How does a small protein cover a surface where oily side chains lie among charged and polar ones? Burying nonpolar groups is favorable, but a polar group stripped of its water needs a new partner. That is the problem posed by this mostly helical site on a BetI-type transcriptional repressor C-terminal domain-containing protein from Streptomyces.

The target: MAAVCENAVDNLIDLASIRDAAELLDRVRARHGDHARLMAQVWAEAAVSPDLAAQIRAQLAKDQEKVAGLIRQDRYARGLPDSPDCSGVAGALLAMLTGYSQRLAIGQDFDTPAFRQTLQTLLGDAT

The starting design, a 74-residue minibinder: MSARELLERYYREAVEELKKKGVKLNPDEIKKLVYFVVFKVFMETVLFGLEVDLEKFAEELAEELKKVVEEMAQ

Co-folded model of the target and the binder:
Amino acid sequence: MAAVCENAVDNLIDLASIRDAAELLDRVRARHGDHARLMAQVWAEAAVSPDLAAQIRAQLAKDQEKVAGLIRQDRYARGLPDSPDCSGVAGALLAMLTGYSQRLAIGQDFDTPAFRQTLQTLLGDAT
Amino acid sequence: MSARELLERYYREAVEELKKKGVKLNPDEIKKLVYFVVFKVFMETVLFGLEVDLEKFAEELAEELKKVVEEMAQ
């Protein structure tokens, strides 16, 4: 089951920059409405379905490591020194984006200046 | 096409293929599969900027689901 889903998505993936908080939030917002509400249902089902939860945890781990790798590569290309735990920063980024998606699901666009600035600081500190 | 309509389409097509093949996969298993796909598409399009034609993605997912159904029918 999970391998089938991974193959389909992997064939569609094209890498993009993750340096711009406004762009990331815009992409989440582009998925708002029915998609955001559906994501909330996915989280709720995962909370009571161990099989689904395990699949989502595995996918999050893969996404976290991909993002961490992009952060490390960007820092190296910019001549920045060794950074703190890029994997931990990537995890924080994913948590902020999924939390933002949940706010959209209940009709609250939480893209405030303070939230955007916090997200941008996280991206800048990691890069 | 809304994400709900897409989810309903995937579910309906998977159930019909299972019925045709005589596979004993219950609707809850199909629902979990579709939910995982929704999660993965959401995360990957957000994180990596993938521009997804939802119609084309739905067709590719349906094709992969057919492969799973065929394997289970063996």
């Amino acid at each position: 089951m999970a391998a089938v889903c991974e193959n389909a998505v992997d064939n569609l993936i094209d890498l993009a920059s993750i340096r711009d908080a406004a762009e990331l939030l815009d992409r989440v917002r582009a998925r708002h409405g029915d998609h955001a509400r559906l994501m909330a249902q996915v989280w709720a089902e995962a909370a009571v379905s161990p099989d689904l939860a395990a699949q989502i945890r595995a996918q999050l781990a893969k996404d976290q490591e991909k993002v961490a790798g992009l952060i490390r590569q960007d820092r190296y290309a910019r001549g920045l020194p060794d950074s703190p735990d890029c994997s931990g920063v990537a995890g924080a980024l994913l948590a902020m984006l999924t939390g933002y998606s949940q706010r959209l699901a209940i009709g609250q666009d939480f893209d405030t200046p303070a939230f955007r600035q916090t997200l941008q600081t996280l991206l800048g500190d990691a890069t | 096409m809304s994400a709900r309509e897409l989810l309903e389409r995937y579910y309906r097509e998977a159930v019909e293929e299972l019925k045709k093949k005589g596979v004993k996969l219950n609707p809850d298993e199909i629902k979990k599969l579709v939910y995982f796909v929704v999660f993965k598409v959401f995360m990957e399009t957000v994180l990596f900027g993938l521009e997804v034609d939802l119609e084309k993605f739905a067709e590719e997912l349906a094709e992969e689901l057919k492969k799973v159904v065929e394997e289970m029918a063996q």

All structures and outcomes here are computed predictions, untested by experiment.

We begin in the binder's second helix with F39L+T45Y. F39 nestles among target M39, V42, W43, I56, Q59 and L60, while T45 hydrogen-bonds to target R31. How does predicted binding shift, if at all?

Result: It shifts downward, so we keep the starting design. The variant cannot be placed reliably on the target, but leucine may leave some of the ring's space empty.

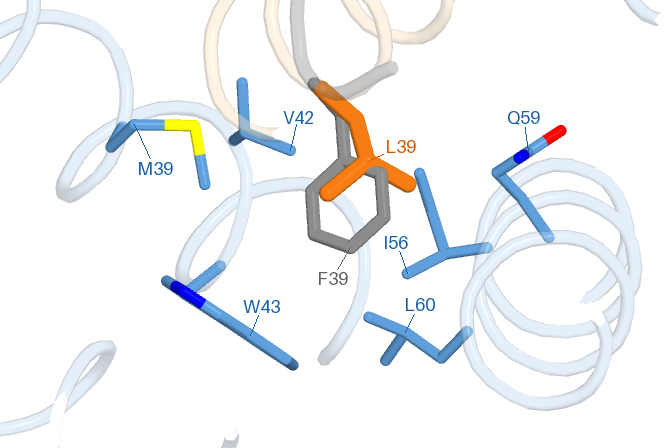
F39L among target M39, V42, W43, I56, Q59 and L60, with the old side chain gray, the new one orange and target residues blue. Each close-up shows one of several predicted models, with close polar atoms joined by dashes; the text goes by what most predictions agree on, which may be fewer bonds.

Next comes M43T+V46K. Binder M43 touches target T98, while V46 touches target V28 and makes a backbone hydrogen bond to R27. Is this variant predicted to bind worse than the best design so far?

Result: Yes, worse. Its position is uncertain, though a shortened side chain and a new charge could both disturb nonpolar packing.

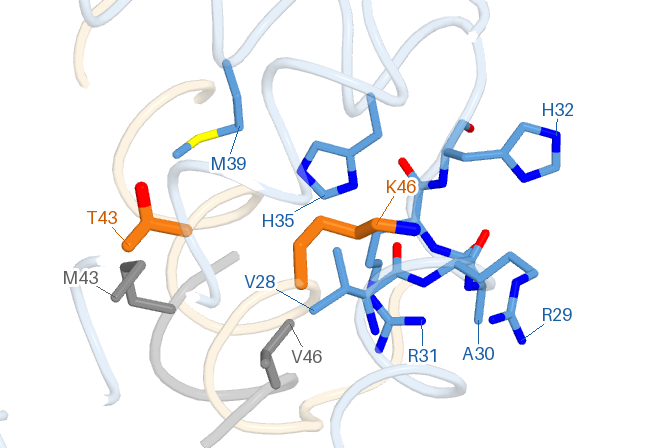
M43T+V46K laid onto the earlier design's pose, near target V28, R31, H35 and M39.

Consider Y35H+F42A+M43D. Binder Y35 lies against target V42, E45 and L52, F42 against target R31, H35, M39 and S101, and M43 against target T98. Could these substitutions cost the binder some grip?

Result: Yes, the predicted grip loosens. No dependable structure emerges; lost aromatic surface and a buried aspartate are both plausible causes.

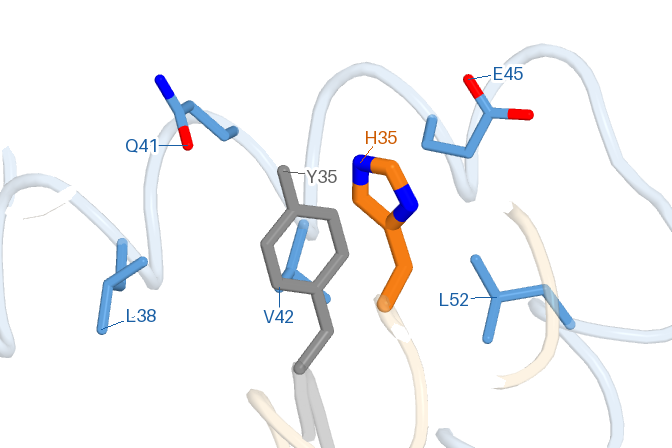
Y35H beside target L38, Q41, V42, E45 and L52.

F42Y+E44Y adds a hydroxyl to that same F42 ring. Binder E44 touches target V9, hydrogen-bonds to Q59 and sits near the like-charged D63. Might we expect poorer binding?

Result: No, it should be similar, and the starting design stays. Y42 keeps the ring's neighbors and adds a hydrogen bond to target S101, while Y44 retains only target V9. Binder F39 and M43 lose target V42 and T98 respectively, so gains and losses may cancel.

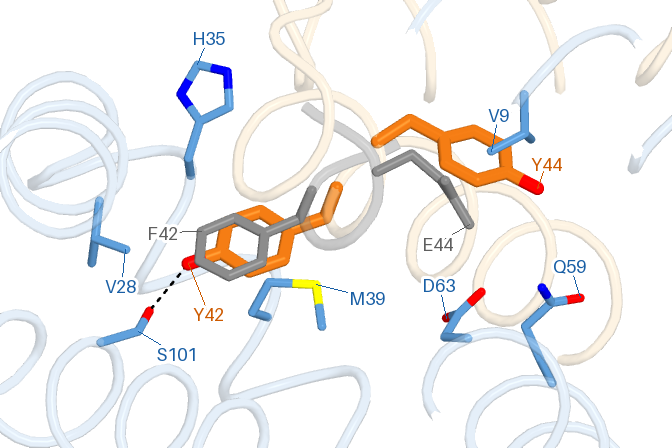
F42Y+E44Y with target V9, H35, M39, Q59, D63 and S101.

Now take K40S+L47Y. Binder K40 touches target C5 and E6 and hydrogen-bonds to Q59; L47 meets target D63, V67 and L94. Would the variant bind any differently?

Result: Yes, more weakly, by prediction. Its contacts are unresolved, but serine may be too short, or tyrosine too bulky.

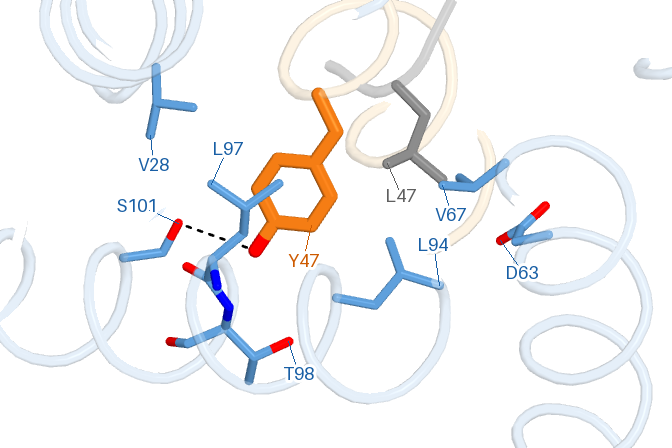
L47Y near target D63, V67, L94 and L97.

In Y35F+V38K, binder Y35 loses its hydroxyl beside target V42, E45 and L52, and lysine replaces a valine resting on target L38 and V42. Which way does modelled binding move, if it moves?

Result: Downward. There is no trustworthy pose, although a charge against those nonpolar target residues is a reasonable suspect.

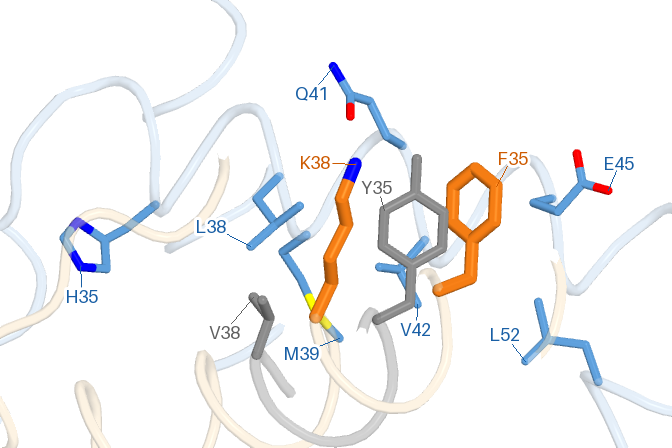
Y35F+V38K with target L38, V42, E45 and L52.

F39V+L50S changes the binder ring beside target W43, I56 and L60, along with a loop leucine touching target L12. Is the variant computed to bind worse than the best design so far?

Result: Yes, worse, and without a settled placement. Valine probably cannot reach as far into the pocket as phenylalanine, though the loop change may also matter.

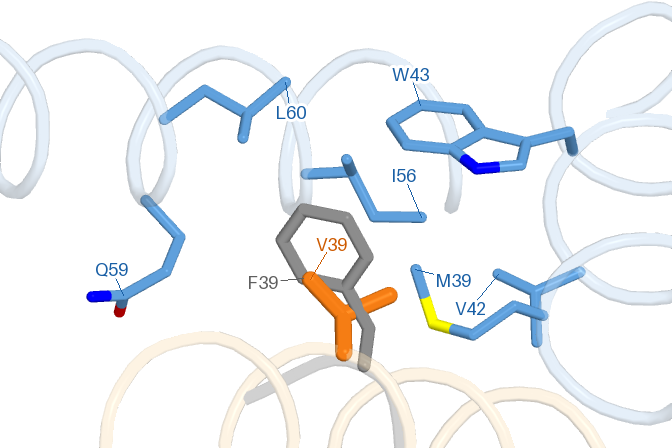
F39V among target M39, V42, W43, I56, Q59 and L60.

F42Y+L50P pairs tyrosine, where F42 meets target R31, H35, M39 and S101, with proline, where L50 meets target L12. Could that loosen the grip?

Result: No, the predicted grip tightens greatly, and this becomes the best design so far. The binder shifts: Y42 touches target M39 and hydrogen-bonds to S101, while P50 only grazes target R31. Binder Y35 gains target Q41, and T45 gains a backbone hydrogen bond to target R31. Binder V38 and F39 lose target V42, and K40 loses its bond to target Q59. Since F42Y brought no net gain alongside E44Y, proline may help by stiffening the loop, but neither substitution is tested alone.

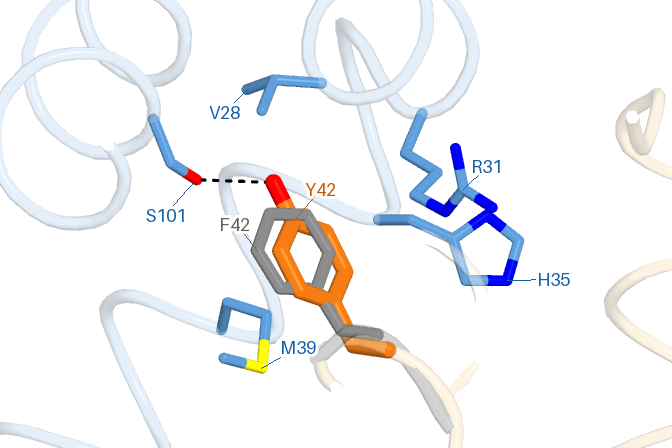
F42Y beside target V28, R31, H35, M39 and S101.

On this new background comes A3S+K32R. Binder A3 has no steady partner, and K32 just brushes target E45, S49 and L52. Should we expect poorer binding?

Result: No, predicted binding is similar, and neither substitution is kept. S3 meets target D34, R37 and L38 and hydrogen-bonds to Q41, while R32 remains peripheral. The new bond may merely replace one to water.

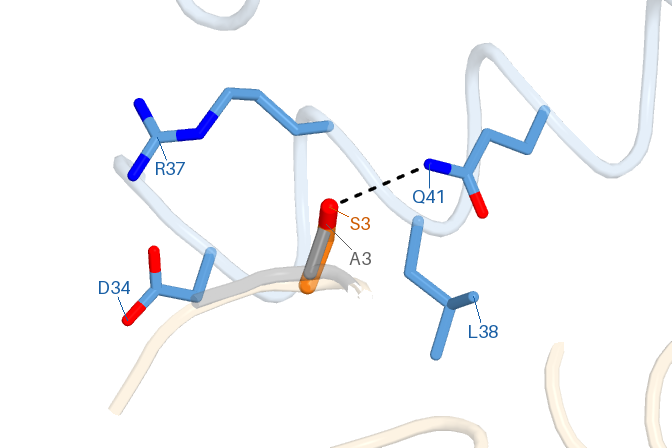
A3S near target D34, R37, L38 and Q41.

Take F39V+L47A+P50E. Binder F39 contacts target M39, W43, I56, Q59 and L60; L47 lightly touches target R27, V67, L94 and L97; P50 grazes target R31. Would binding differ?

Result: Yes, it is predicted to be far weaker, with no reliable arrangement. Shrinking nonpolar side chains while freeing the loop could cost both packing and rigidity.

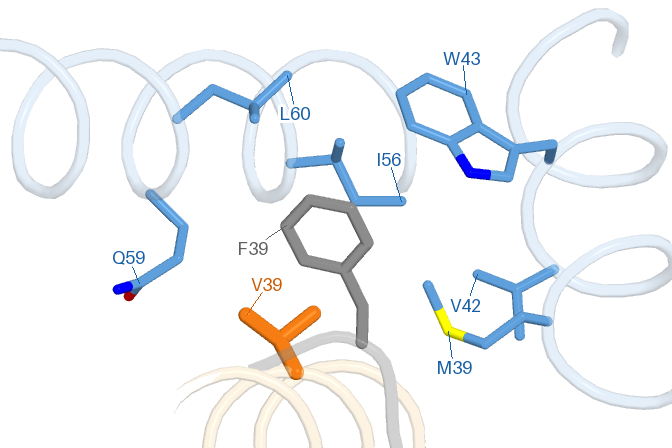
F39V laid onto the earlier design's pose, among target M39, W43, I56, Q59 and L60.

Y35W+F36R+F39K replaces a cluster of binder rings. Y35 touches target Q41, V42 and E45, F36 touches target Q55 and Q59, and F39 occupies the pocket by target W43. How does predicted binding respond?

Result: It falls steeply. The geometry is uncertain, but lysine in a largely oily pocket is likely to be costly.

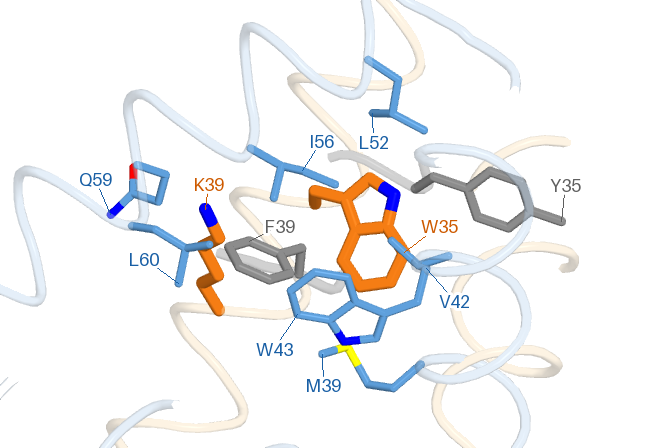
Y35W+F39K laid onto the earlier design's pose, with target V42, W43, L52, I56 and L60.

Now consider N26D+V46I+G49E. Binder N26 has no lasting target contact. V46 rests on target V28 and R31, and both V46 and G49 make backbone hydrogen bonds to target R27. Is this variant a worse binder?

Result: No, it is predicted to be better, and all three substitutions carry forward. I46 keeps valine's contacts and adds packing against target R27, while D26 and E49 have no steady partners. Binder F39, Y42 and M43 regain packing with target V42, S101 and T98 respectively. Isoleucine's extra carbon may improve the fit, though the loop substitutions could contribute.

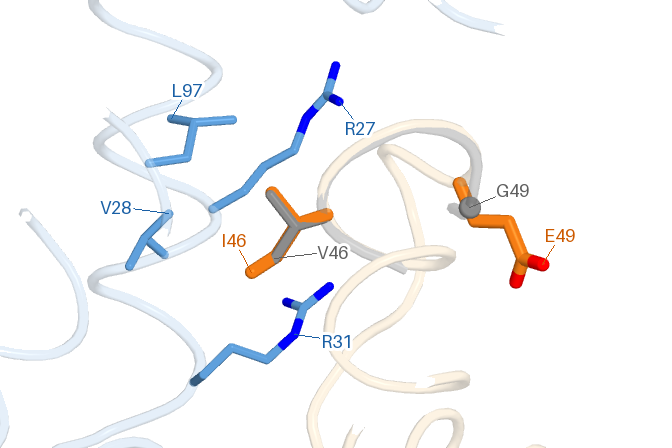
V46I+G49E near target R27, V28, R31 and L97.

Next is Y42R+F48S. Binder Y42 lies against target R31, H35 and M39 and hydrogen-bonds to S101; F48 covers target K66, V67 and L70. Could the binder lose some grip?

Result: Yes, the modelled grip loosens greatly. The binder moves, with R42 touching target H32 and M39, and S48 making only a backbone hydrogen bond to target R31. Binder A3 and L6 lose contacts too. The rings probably help seat the helix.

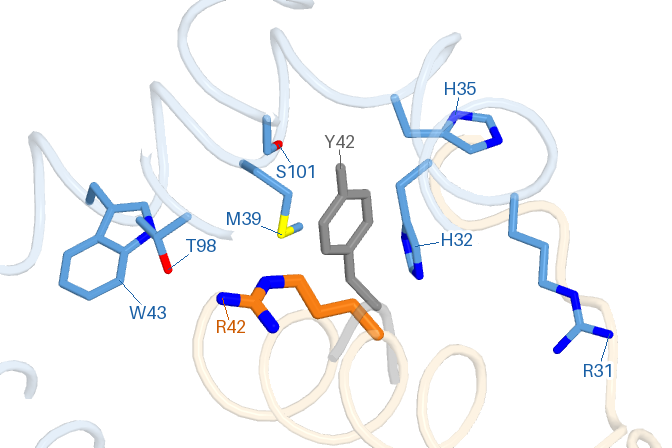
Y42R with target R31, H32, H35, M39 and S101.

F39L+F57L puts leucine both in the pocket by target W43 and in the binder's third helix, where F57 touches target H35. Might binding be poorer?

Result: Yes, far poorer binding is expected, and no clear pose emerges. As in the first trial, leucine may underfill the pocket, though losing F57 could add to the damage.

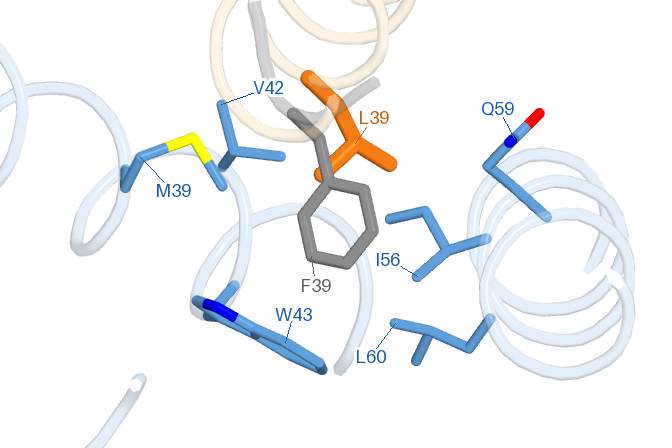
F39L surrounded by target M39, V42, W43, I56, Q59 and L60.

Y42K+I46A replaces the binder tyrosine bonded to target S101 and the isoleucine against target R27, V28 and R31. Would this bind differently from the best design so far?

Result: Yes, much more weakly, according to the prediction. The new contacts are unknown, but both substitutions plausibly strip packing from around target R31.

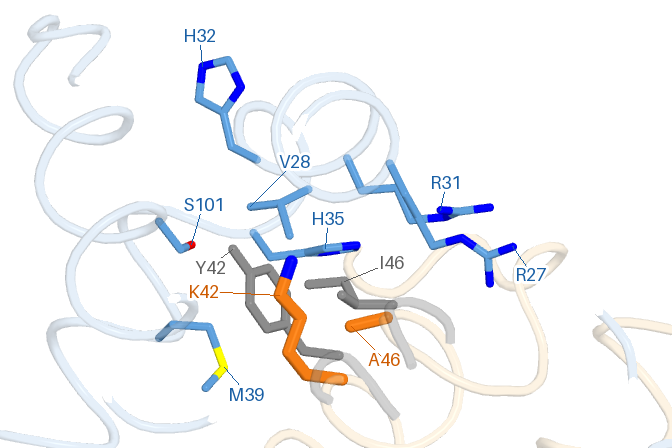
Y42K+I46A near target R27, V28, R31, H35, M39 and S101.

Consider L6K+F57Y. Binder L6 touches target D34 and H35, and F57 also meets target H35. Does predicted binding rise, fall or hold?

Result: It falls sharply. The binder shifts, and neither new residue keeps a steady contact. Binder A3 loses target R37 and L38, and Y10 loses its hydrogen bond to target H35. Added polarity may unsettle the way the outer helices meet this patch.

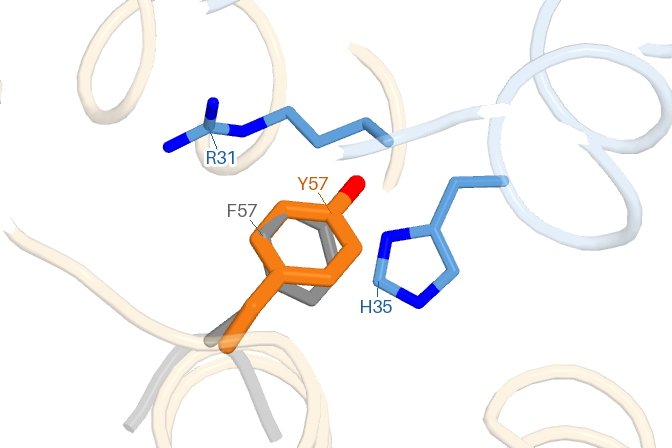
F57Y beside target R31 and H35.

In L7Y+E60L, binder L7 starts out against target L38, while E60, in the third helix, has no regular target partner. Is the variant worse at binding?

Result: No, it is computed to be better, and becomes the best design so far. Y7 still touches target L38, and binder L60 finds no steady partner, so local contacts do not explain the gain. The effect may be indirect: binder K31 gains a salt bridge to target E45, and V52 a backbone hydrogen bond to target R31.

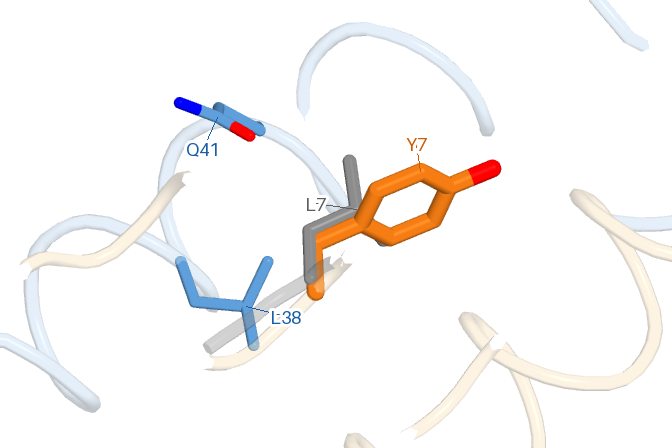
L7Y beside target L38 and Q41.

Take A3D+L6F. Binder A3 sits against target D34, R37 and L38, and L6 against target D34 and H35. Could these substitutions weaken the grip?

Result: No, the predicted grip stays about as before, and they are not kept. F6 retains leucine's partners. D3 gains a salt bridge to target R37 and a hydrogen bond to Q41, perhaps offset by repulsion from target D34. Elsewhere, binder L54 gains target H32 while M43 loses target T98.

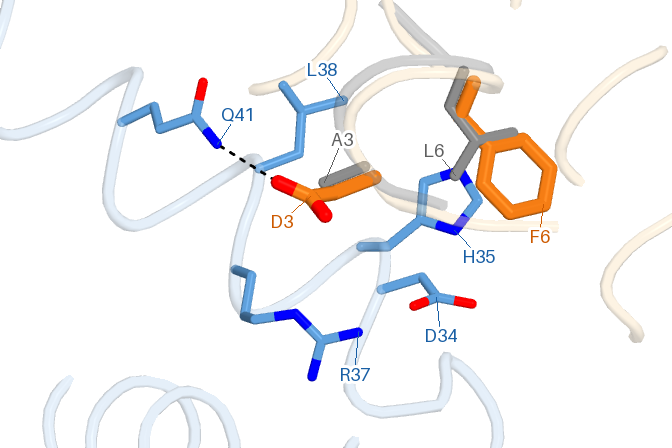
A3D+L6F with target D34, H35, R37, L38 and Q41.

The best design overall carries L7Y+N26D+F42Y+V46I+G49E+L50P+E60L and is predicted to bind far better than the starting design.

Its sequence: MSARELYERYYREAVEELKKKGVKLDPDEIKKLVYFVVFKVYMETILFEPEVDLEKFAELLAEELKKVVEEMAQ

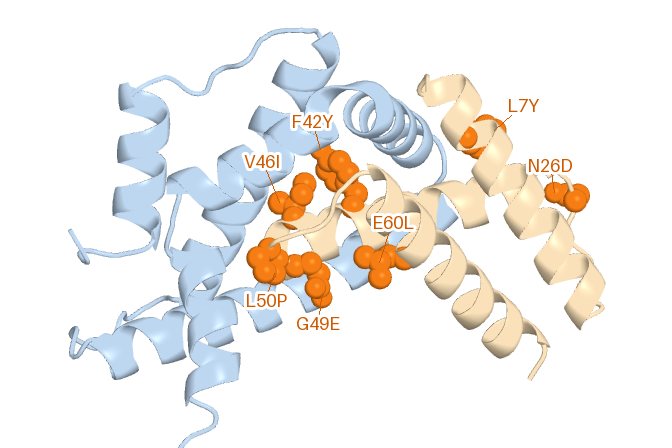
The final complex, with the target pale blue, the binder pale orange and side chains that differ from the start as orange spheres.

So what does this target want? Substitutions always came in groups, so preferences at single positions are inferences. The predictions favor an interface carried by the binder's second helix, with phenylalanine at 39 in the pocket around target W43, I56 and L60, and an aromatic ring at 42, where tyrosine can hydrogen-bond to target S101. They favor a branched nonpolar residue such as isoleucine at 46, supported by binder Y35, V38, M43, L47 and F48, with proline at 50 in the following loop.

Around that core, the predictions favor nonpolar binder residues at 6 and 57 against target H35, tyrosine at 7 by target L38, and polar partners such as binder K31 for target E45 and T45 for target R31. They disfavor shrinking the central side chains or placing charges at binder positions 38, 39, 42, 43 and 46. Extra polar bonds from binder position 3, at the rim, bring no clear predicted gain in the combinations tried.